# Mutating a two-helix minibinder on a pyridoxamine 5'-phosphate oxidase domain protein

The surface this binder covers is a stretch of strands and loops, with a helical segment at one side, on a pyridoxamine 5'-phosphate oxidase N-terminal domain-containing protein. It mixes nonpolar and aromatic side chains with polar groups and exposed backbone. The binder lays two helices across it in a chain of 63 residues.

Target sequence: MAELSVAGGSVVSMGFRAMDDDEIAEFLAQPVVAVLAVDDPGWSPHVTPVWFHHLPDENRFQVMTPAKSKKTRLHRTGTGELSLSIQTVDGATAKYVNMQGVARFLPLAPDLLNAMVEKYLPEEHRAEYLANPPEDSMFDITPRRITSAVID

Starting binder: MSEYERGIAQIEENLELPKAFLKELQAAGNEPTFQRIQREIMIRQLKIDIAGFEAFLERARRR

Predicted complex (target, then binder):
């Protein structure tokens, strides 16, 4: 049960806290499937599962995206705003990060492809994947707001 | 509602999307080889995450 503590003059919400920047970077380095949300005028936002790369030193996120996907079309015809939601369980602890930001649609950077392979692909799939890489482009995302939680 | 309770509710709400994605990915068919590899890995990742979150929520409900 969550319980407030006033010892030492601080208020601590038991079982819930935000992450600091180092914790966020460590969390986002894990190979978790994220939810990408893009505005879909006249409807609720369009959501898809995505892999993502986080560049903490540059305060950026990157997502591979096929040029002819719905998320790409909606982004290119809209405001350029989008969101990522990342969550996972680590033992008895649940964690999430929510990011709202603005994306540029760019040709796929070789560094992003390599980062995705290293982060997400088991060793046995890497050669095949790199020999036949996707013809994706990328979103290069500047965050405007990041929120986080550690829940236990 | 406490921040803890709001966090739990947020996780419960969010979990329905991974379940929907899993169902959609498992139903997908004929694809280029590189898309098939990504899909298969995502299916494994989503199953692990869903199972982990369901266990976490079950424990949280007992508190």
């Amino acid at each position: 049960m969550a319980e407030l503590s006033v010892a030492g003059g601080s208020v601590v919400s038991m079982g819930f806290r935000a992450m600091d920047d180092d914790e966020i970077a460590e969390f986002l380095a894990q190979p978790v499937v994220a939810v990408l949300a893009v505005d879909d005028p006249g409807w609720s936002p369009h959501v898809t599962p995505v892999w993502f790369h986080h560049l903490p030193d540059e305060n950026r996120f990157q997502v591979m995206t096929p040029a002819k996907s719905k998320k790409t079309r909606l982004h290119r015809t809209g405001t350029g705003e989008l969101s990522l939601s990342i969550q996972t369980v680590d033992g008895a602890t649940a964690k999430y990060v929510n990011m709202q930001g603005v994306a540029r649609f760019l040709p796929l950077a070789p560094d992003l492809l390599n980062a995705m392979v290293e982060k997400y692909l088991p060793e046995e799939h890497r050669a095949e994947y790199l020999a036949n890489p996707p013809e994706d482009s990328m979103f290069d995302i500047t965050p405007r707001r990041i929120t986080s939680a550690v829940i236990d | 509602m406490s921040e803890y309770e709001r966090g739990i509710a947020q996780i419960e709400e969010n979990l329905e999307l991974p379940k929907a994605f899993l169902k959609e990915l498992q139903a997908a068919g004929n694809e280029p080889t590189f898309q098939r590899i990504q899909r298969e890995i995502m299916i494994r990742q989503l199953k692990i995450d869903i199972a982990g979150f369901e266990a976490f929520l079950e424990r949280a409900r007992r508190r």

All structures and binding outcomes here are computed, not measured. Each variant is built on and compared with the parent, the best design up to that point.

## 1. Positions 36 and 53

This variant changes R to P at position 36 and F to W at position 53, both in helix 2. Binder R36 forms a salt bridge with target E128, and binder F53 rests on target Q87, T88 and V89.

Predicted affinity falls, and the parent stays. W53 keeps the old contacts and adds target A94, while P36 has no lasting contact, and binder I37 shifts from target E128 to L121. Proline removes the salt bridge and tends to disrupt helices, making it the likelier cause, though the mutations are not separated.

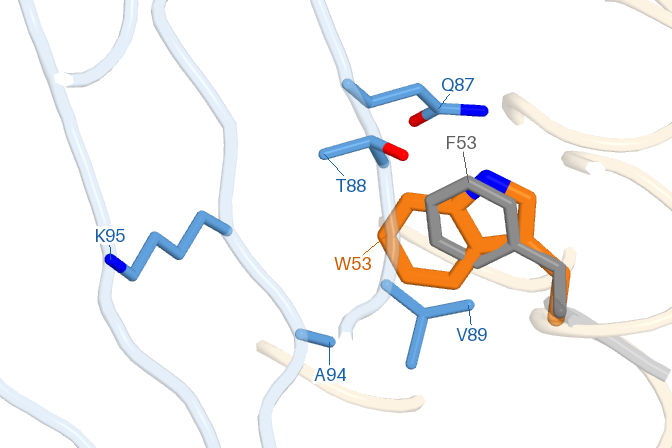
F to W at position 53 near target Q87, T88, V89 and A94, with the old side chain gray, the new one orange and target residues blue. Throughout, dashed lines are the polar contacts of just the one model drawn; some don't hold up in repeat predictions, and the text doesn't count them.

## 2. Positions 3 and 46

E to L at position 3, in helix 1, comes with L to M at position 46, in helix 2. The original residues touch target F16 and V33, respectively.

The variant is expected to be a weaker binder and is dropped. L3 still meets target F16, but M46 lies against target P49 instead of V33. Binder F21 loses target V35, and binder D49 loses its hydrogen bond to target T88. Methionine may disturb the central packing, but either mutation could be responsible.

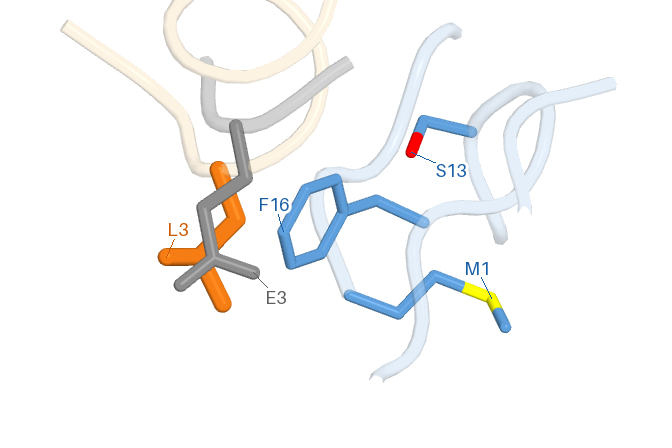
E to L at position 3, with target M1, S13 and F16.

## 3. Positions 45 and 52

Helix 2 receives Q to Y at position 45 and G to L at position 52. Binder Q45 hydrogen-bonds to target W51 and the backbone of P31, and touches target V33. Binder G52 only grazes target V89.

Predicted affinity is far lower, so neither mutation is kept. The variant cannot be placed reliably on the target. Tyrosine probably cannot reproduce the glutamine amide's hydrogen bonds, and leucine may crowd a spot that suits glycine. Their shares of the loss are unknown.

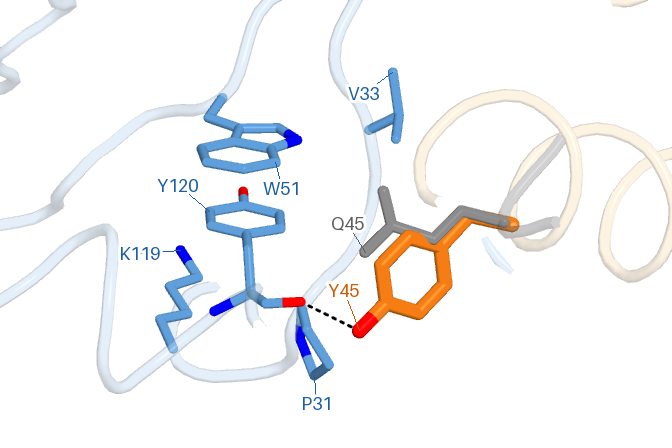
Q to Y at position 45, with target P31, V33 and W51.

## 4. Positions 17 and 56

The mutations are L to M at position 17 and F to K at position 56. In helix 1, L17 touches target V47. In helix 2, F56 sits among target V89, A92, T93, A94 and I151.

Predicted affinity falls sharply, and the parent is retained. The binding pose becomes too uncertain to assign contacts. Putting a charge in place of a ring on a mostly nonpolar patch seems more damaging than exchanging leucine for methionine, although this pair cannot establish that.

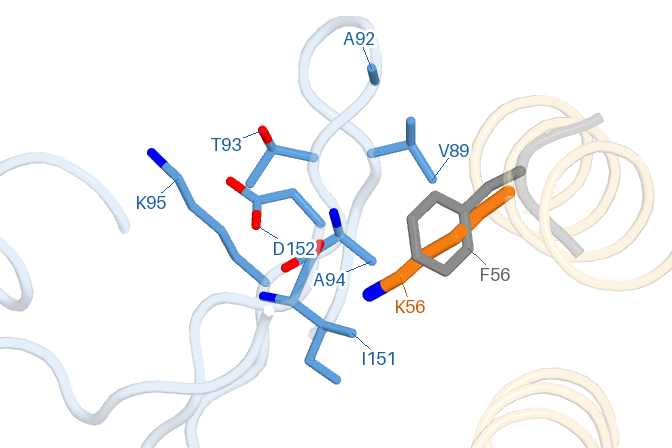
F to K at position 56, with the variant laid onto the parent's pose beside target V89, A92, T93, A94 and I151.

## 5. Position 53

The single mutation is F to K at position 53, where the ring contacts target Q87, T88 and V89.

This variant is expected to be a stronger binder and becomes the parent. K53 keeps target Q87 and V89 but leaves T88. Binder Q10 gains a hydrogen bond to target Y96, and binder I11 moves from target I151 to Q87 and A94. Binder L17 and M42 lose target V47 and V33, respectively. Lysine may suit this partly polar site because its carbon chain can pack while its charge stays in water, though the wider rearrangement could also contribute.

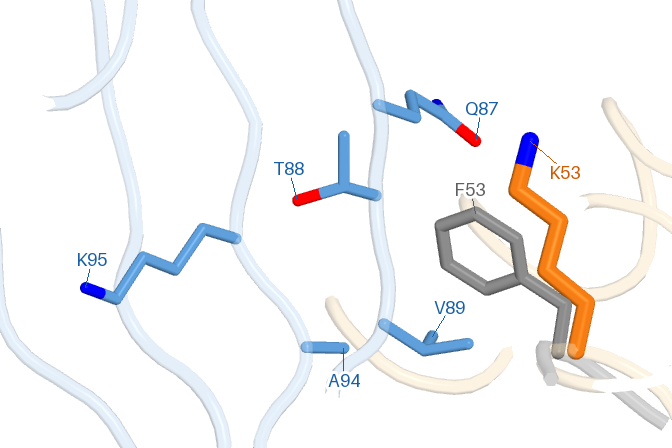
F to K at position 53, with target Q87, T88, V89 and A94.

## 6. Position 18

Helix 1 takes P to N at position 18. The proline has no consistent contact with the target.

Predicted affinity rises greatly, and N18 is carried forward with K53. The asparagine only brushes target V35. Binder Q10 gains a backbone hydrogen bond with target Q87, while binder I8 and I11 lose their packing on target I151 and Q87, respectively. These contacts hardly explain so large a gain. More plausibly, replacing proline restores a backbone NH and lets the helix settle into a better shape.

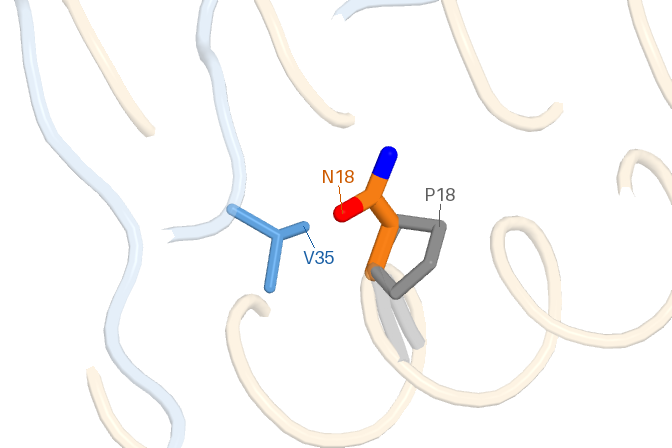
P to N at position 18, beside target V35.

## 7. Position 3

E to D at position 3 shortens an acidic side chain that lies against target F16.

Predicted affinity is about the same, and the parent keeps E3. Aspartate also reaches target F16 with the same charge, so side-chain length seems to matter little this near the start of helix 1.

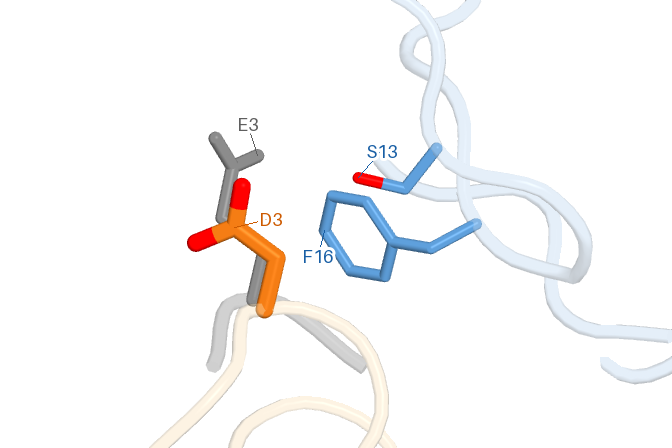
E to D at position 3, with target S13 and F16.

## 8. Position 49

This variant carries D to M at position 49 in helix 2. In the current parent, the aspartate makes only marginal contact with target Q87.

Predicted affinity holds roughly level, and the mutation is not adopted. M49 packs against target T88. Binder N14 and K53 gain hydrogen bonds to target S85 and Q87, respectively, and binder I37 gains contact with target Y129. The added contacts bring no evident benefit, perhaps because the polar groups are equally well satisfied by water.

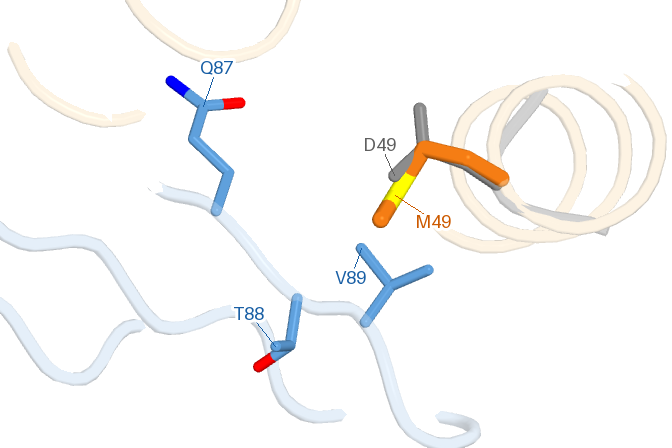
D to M at position 49, with target Q87, T88 and V89.

## 9. Position 59

R to Y at position 59, late in helix 2, replaces a side chain that hydrogen-bonds to the backbone of target G91.

The variant is expected to bind about as well as the parent, which stays. Y59 gives up the hydrogen bond and rests on target A92. At this loop, the two interactions may be of similar value.

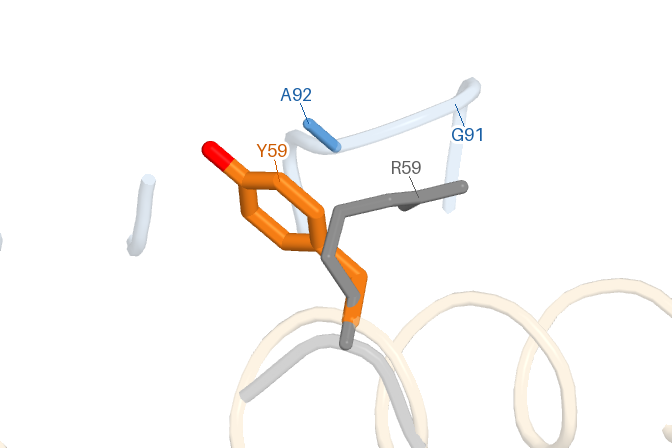
R to Y at position 59, with target G91 and A92.

## 10. Position 7

The mutation is G to I at position 7 in helix 1, where glycine lightly touches target Y96 and I151.

Predicted affinity is lower, and G7 remains. Isoleucine contacts target F16, Y96, A149 and I151, and binder K53 gains a hydrogen bond to the backbone of target Q87. However, binder Y4 loses target I151, binder I11 loses target A94, and binder F56 loses target T93. The branched side chain probably acts as a wedge, making its own contacts at its neighbors' expense.

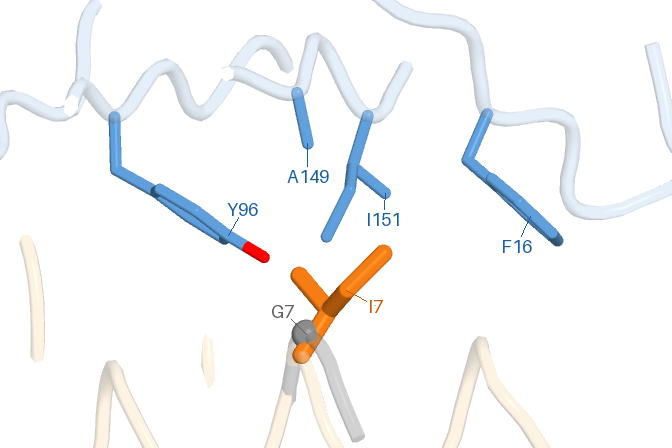
G to I at position 7, with target F16, Y96, A149 and I151.

## 11. Position 21

F to P at position 21 alters a helix 1 residue that covers target V35, V47, T48 and P49.

The result is expected to be a much weaker binder and is discarded. P21 retains only target P49. Binder L25 also reaches that residue, and binder N14 hydrogen-bonds to target S85, but the hydrogen bonds from binder Q10 to target Y96 and from binder Q45 to target W51 disappear. Lost nonpolar packing and a distorted helix probably both contribute.

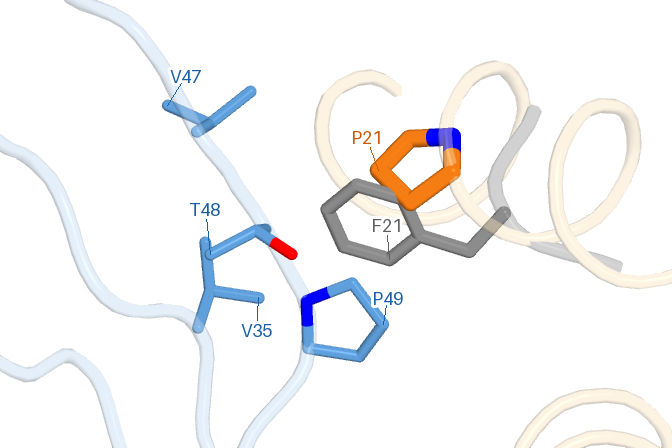
F to P at position 21, with target V35, V47, T48 and P49.

## 12. Positions 8 and 30

I to V at position 8 is paired with N to G at position 30. Binder I8, in helix 1, skims target I151. Binder N30, in the connecting loop, makes no sustained target contact.

Predicted affinity is essentially unchanged, and neither mutation is carried forward. V8 skims the same residue and G30 stays clear, consistent with both positions being peripheral.

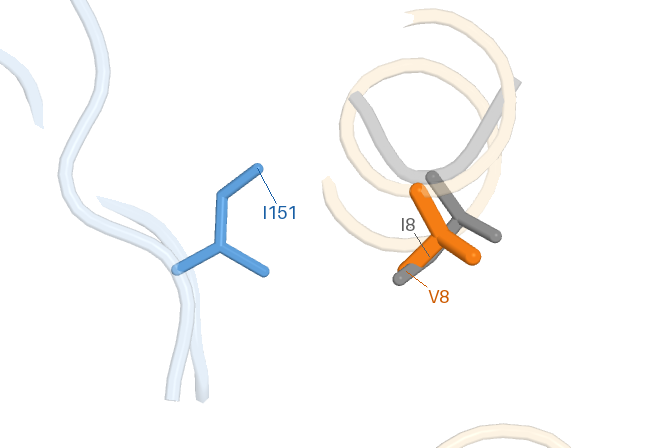
I to V at position 8, beside target I151.

## 13. Position 10

Q to N at position 10 shortens an amide in helix 1. Binder Q10 packs against target Y96, hydrogen-bonds to target Y96 and N98, and shares a backbone hydrogen bond with target Q87.

There is little change in predicted affinity, so Q10 stays. Asparagine preserves everything except the bond to target N98, which therefore appears dispensable.

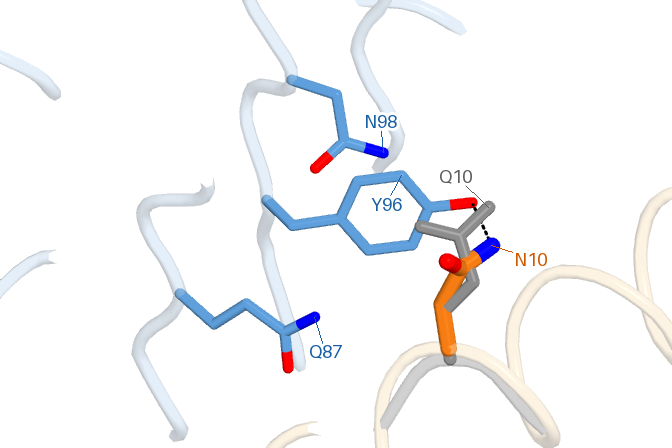
Q to N at position 10, with target Q87, Y96 and N98.

## 14. Positions 3 and 14

Helix 1 receives E to R at position 3 and N to D at position 14. The parent's residues lie against target F16 and Q87, respectively.

Predicted affinity falls, and the pair is set aside. Both replacements keep the same partners, so the contacts do not explain the loss. Aspartate may be costly to shield from water, or the charge reversal at position 3 may be unfavorable.

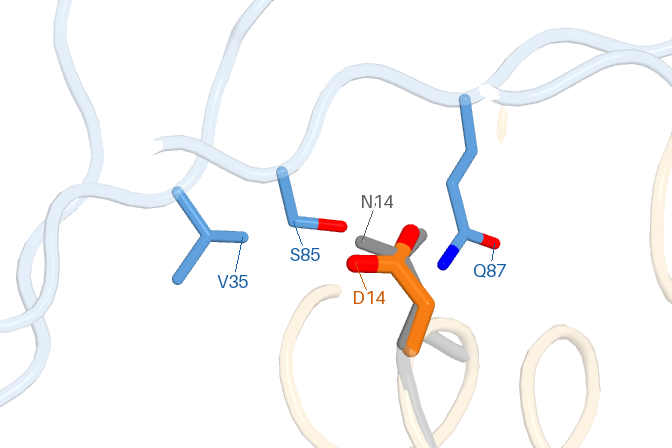
N to D at position 14, with target V35, S85 and Q87.

## 15. Position 17

L to F at position 17 enlarges a helix 1 side chain that now touches target V35.

Predicted affinity stays close to the parent's, and L17 is retained. The ring reaches both target V35 and V47, while binder R36 loses its salt bridge with target E128. The site seems to accommodate a larger nonpolar group, with any gain possibly offset elsewhere.

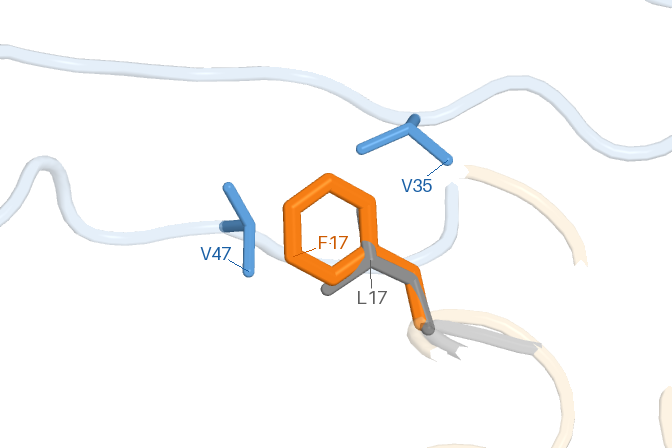
L to F at position 17, with target V35 and V47.

## 16. Positions 34 and 38

Early in helix 2, F to S at position 34 accompanies Q to E at position 38. In the parent, F34 touches target P49 and Q38 touches target W51.

Predicted affinity is higher, and the variant becomes the parent. S34 sits against target Y129 and P134. E38 keeps target W51 and both packs against and hydrogen-bonds to target Y129. Binder T33 gains target E128 and N132, and binder I37 gains target Y129. The small serine may let the helix approach while glutamate accepts a bond from the tyrosine hydroxyl, but the credit belongs to the pair.

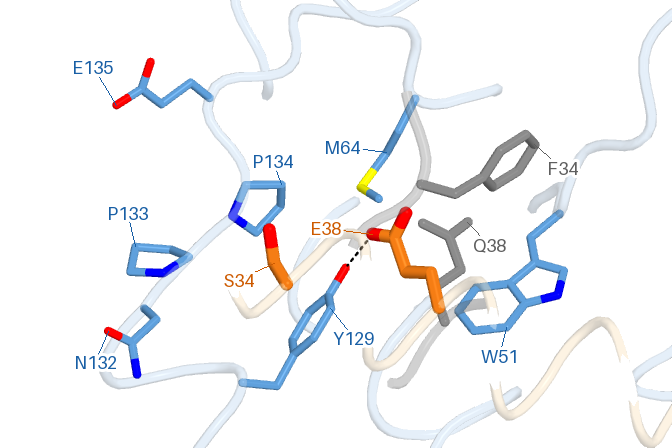
Q to E at position 38 and F to S at position 34, with target W51, Y129, N132 and P134.

## 17. Position 4

Y to R at position 4 replaces a helix 1 ring that rests on target G15 and I151.

The variant is expected to be a comparable binder, and the parent stands. R4 keeps target G15 but loses I151, suggesting that this part of the ring's packing contributes little.

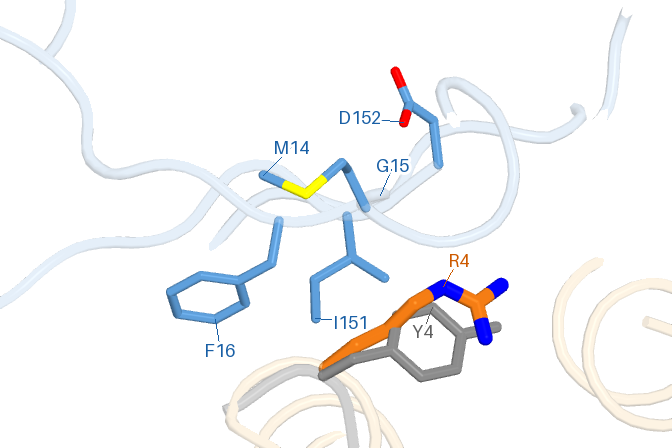
Y to R at position 4, with target G15, F16 and I151.

## 18. Position 63

R to V at position 63 changes the binder's terminal residue, which hydrogen-bonds to the backbone of target D152.

Predicted affinity barely moves, and R63 is kept. Valine loses the bond and just grazes target M14. A hydrogen bond between chain ends, which are often mobile, is probably worth little.

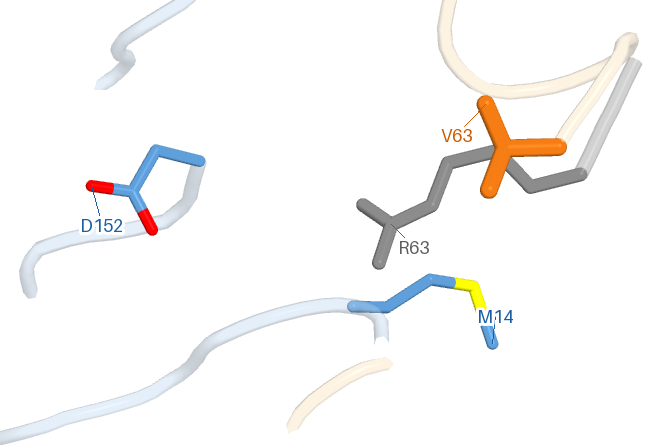
R to V at position 63, with target M14 and D152.

## What this target wants from a binder

The best design is variant 16, which carries P to N at position 18, F to S at position 34, Q to E at position 38 and F to K at position 53. Its interface is modelled with confidence, and its predicted affinity is far higher than the starting binder's.

Final binder: MSEYERGIAQIEENLELNKAFLKELQAAGNEPTSQRIEREIMIRQLKIDIAGKEAFLERARRR

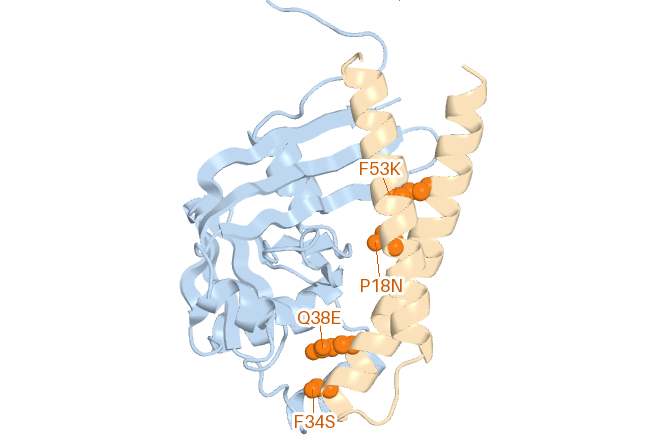
The whole final complex, with the target pale blue, the binder pale orange and side chains that differ from the start as orange spheres.

The predictions favor large nonpolar side chains at binder position 21, over target V35 and V47 to P49, and probably at position 56, between target V89, A94 and I151. Binder Q45 supplies an amide for target P31 and W51, although it, like F56, was changed only in a pair. Binder I37, I41 and M42 provide nonpolar packing from target V33 and W51 to the helix bearing Y129, but were never varied.

At partly polar sites, the predictions favor lysine over phenylalanine at binder position 53, and a small serine at 34 together with glutamate at 38 beside target Y129. Either amide serves at position 10. Binder positions 4, 8, 30, 49, 59 and 63 tolerate the replacements tried.

The predictions argue against proline within the helices, bulk at binder position 7 and, less certainly, charge at 56. Here, a helix that seats well appears to matter more than extra contacts from any one side chain.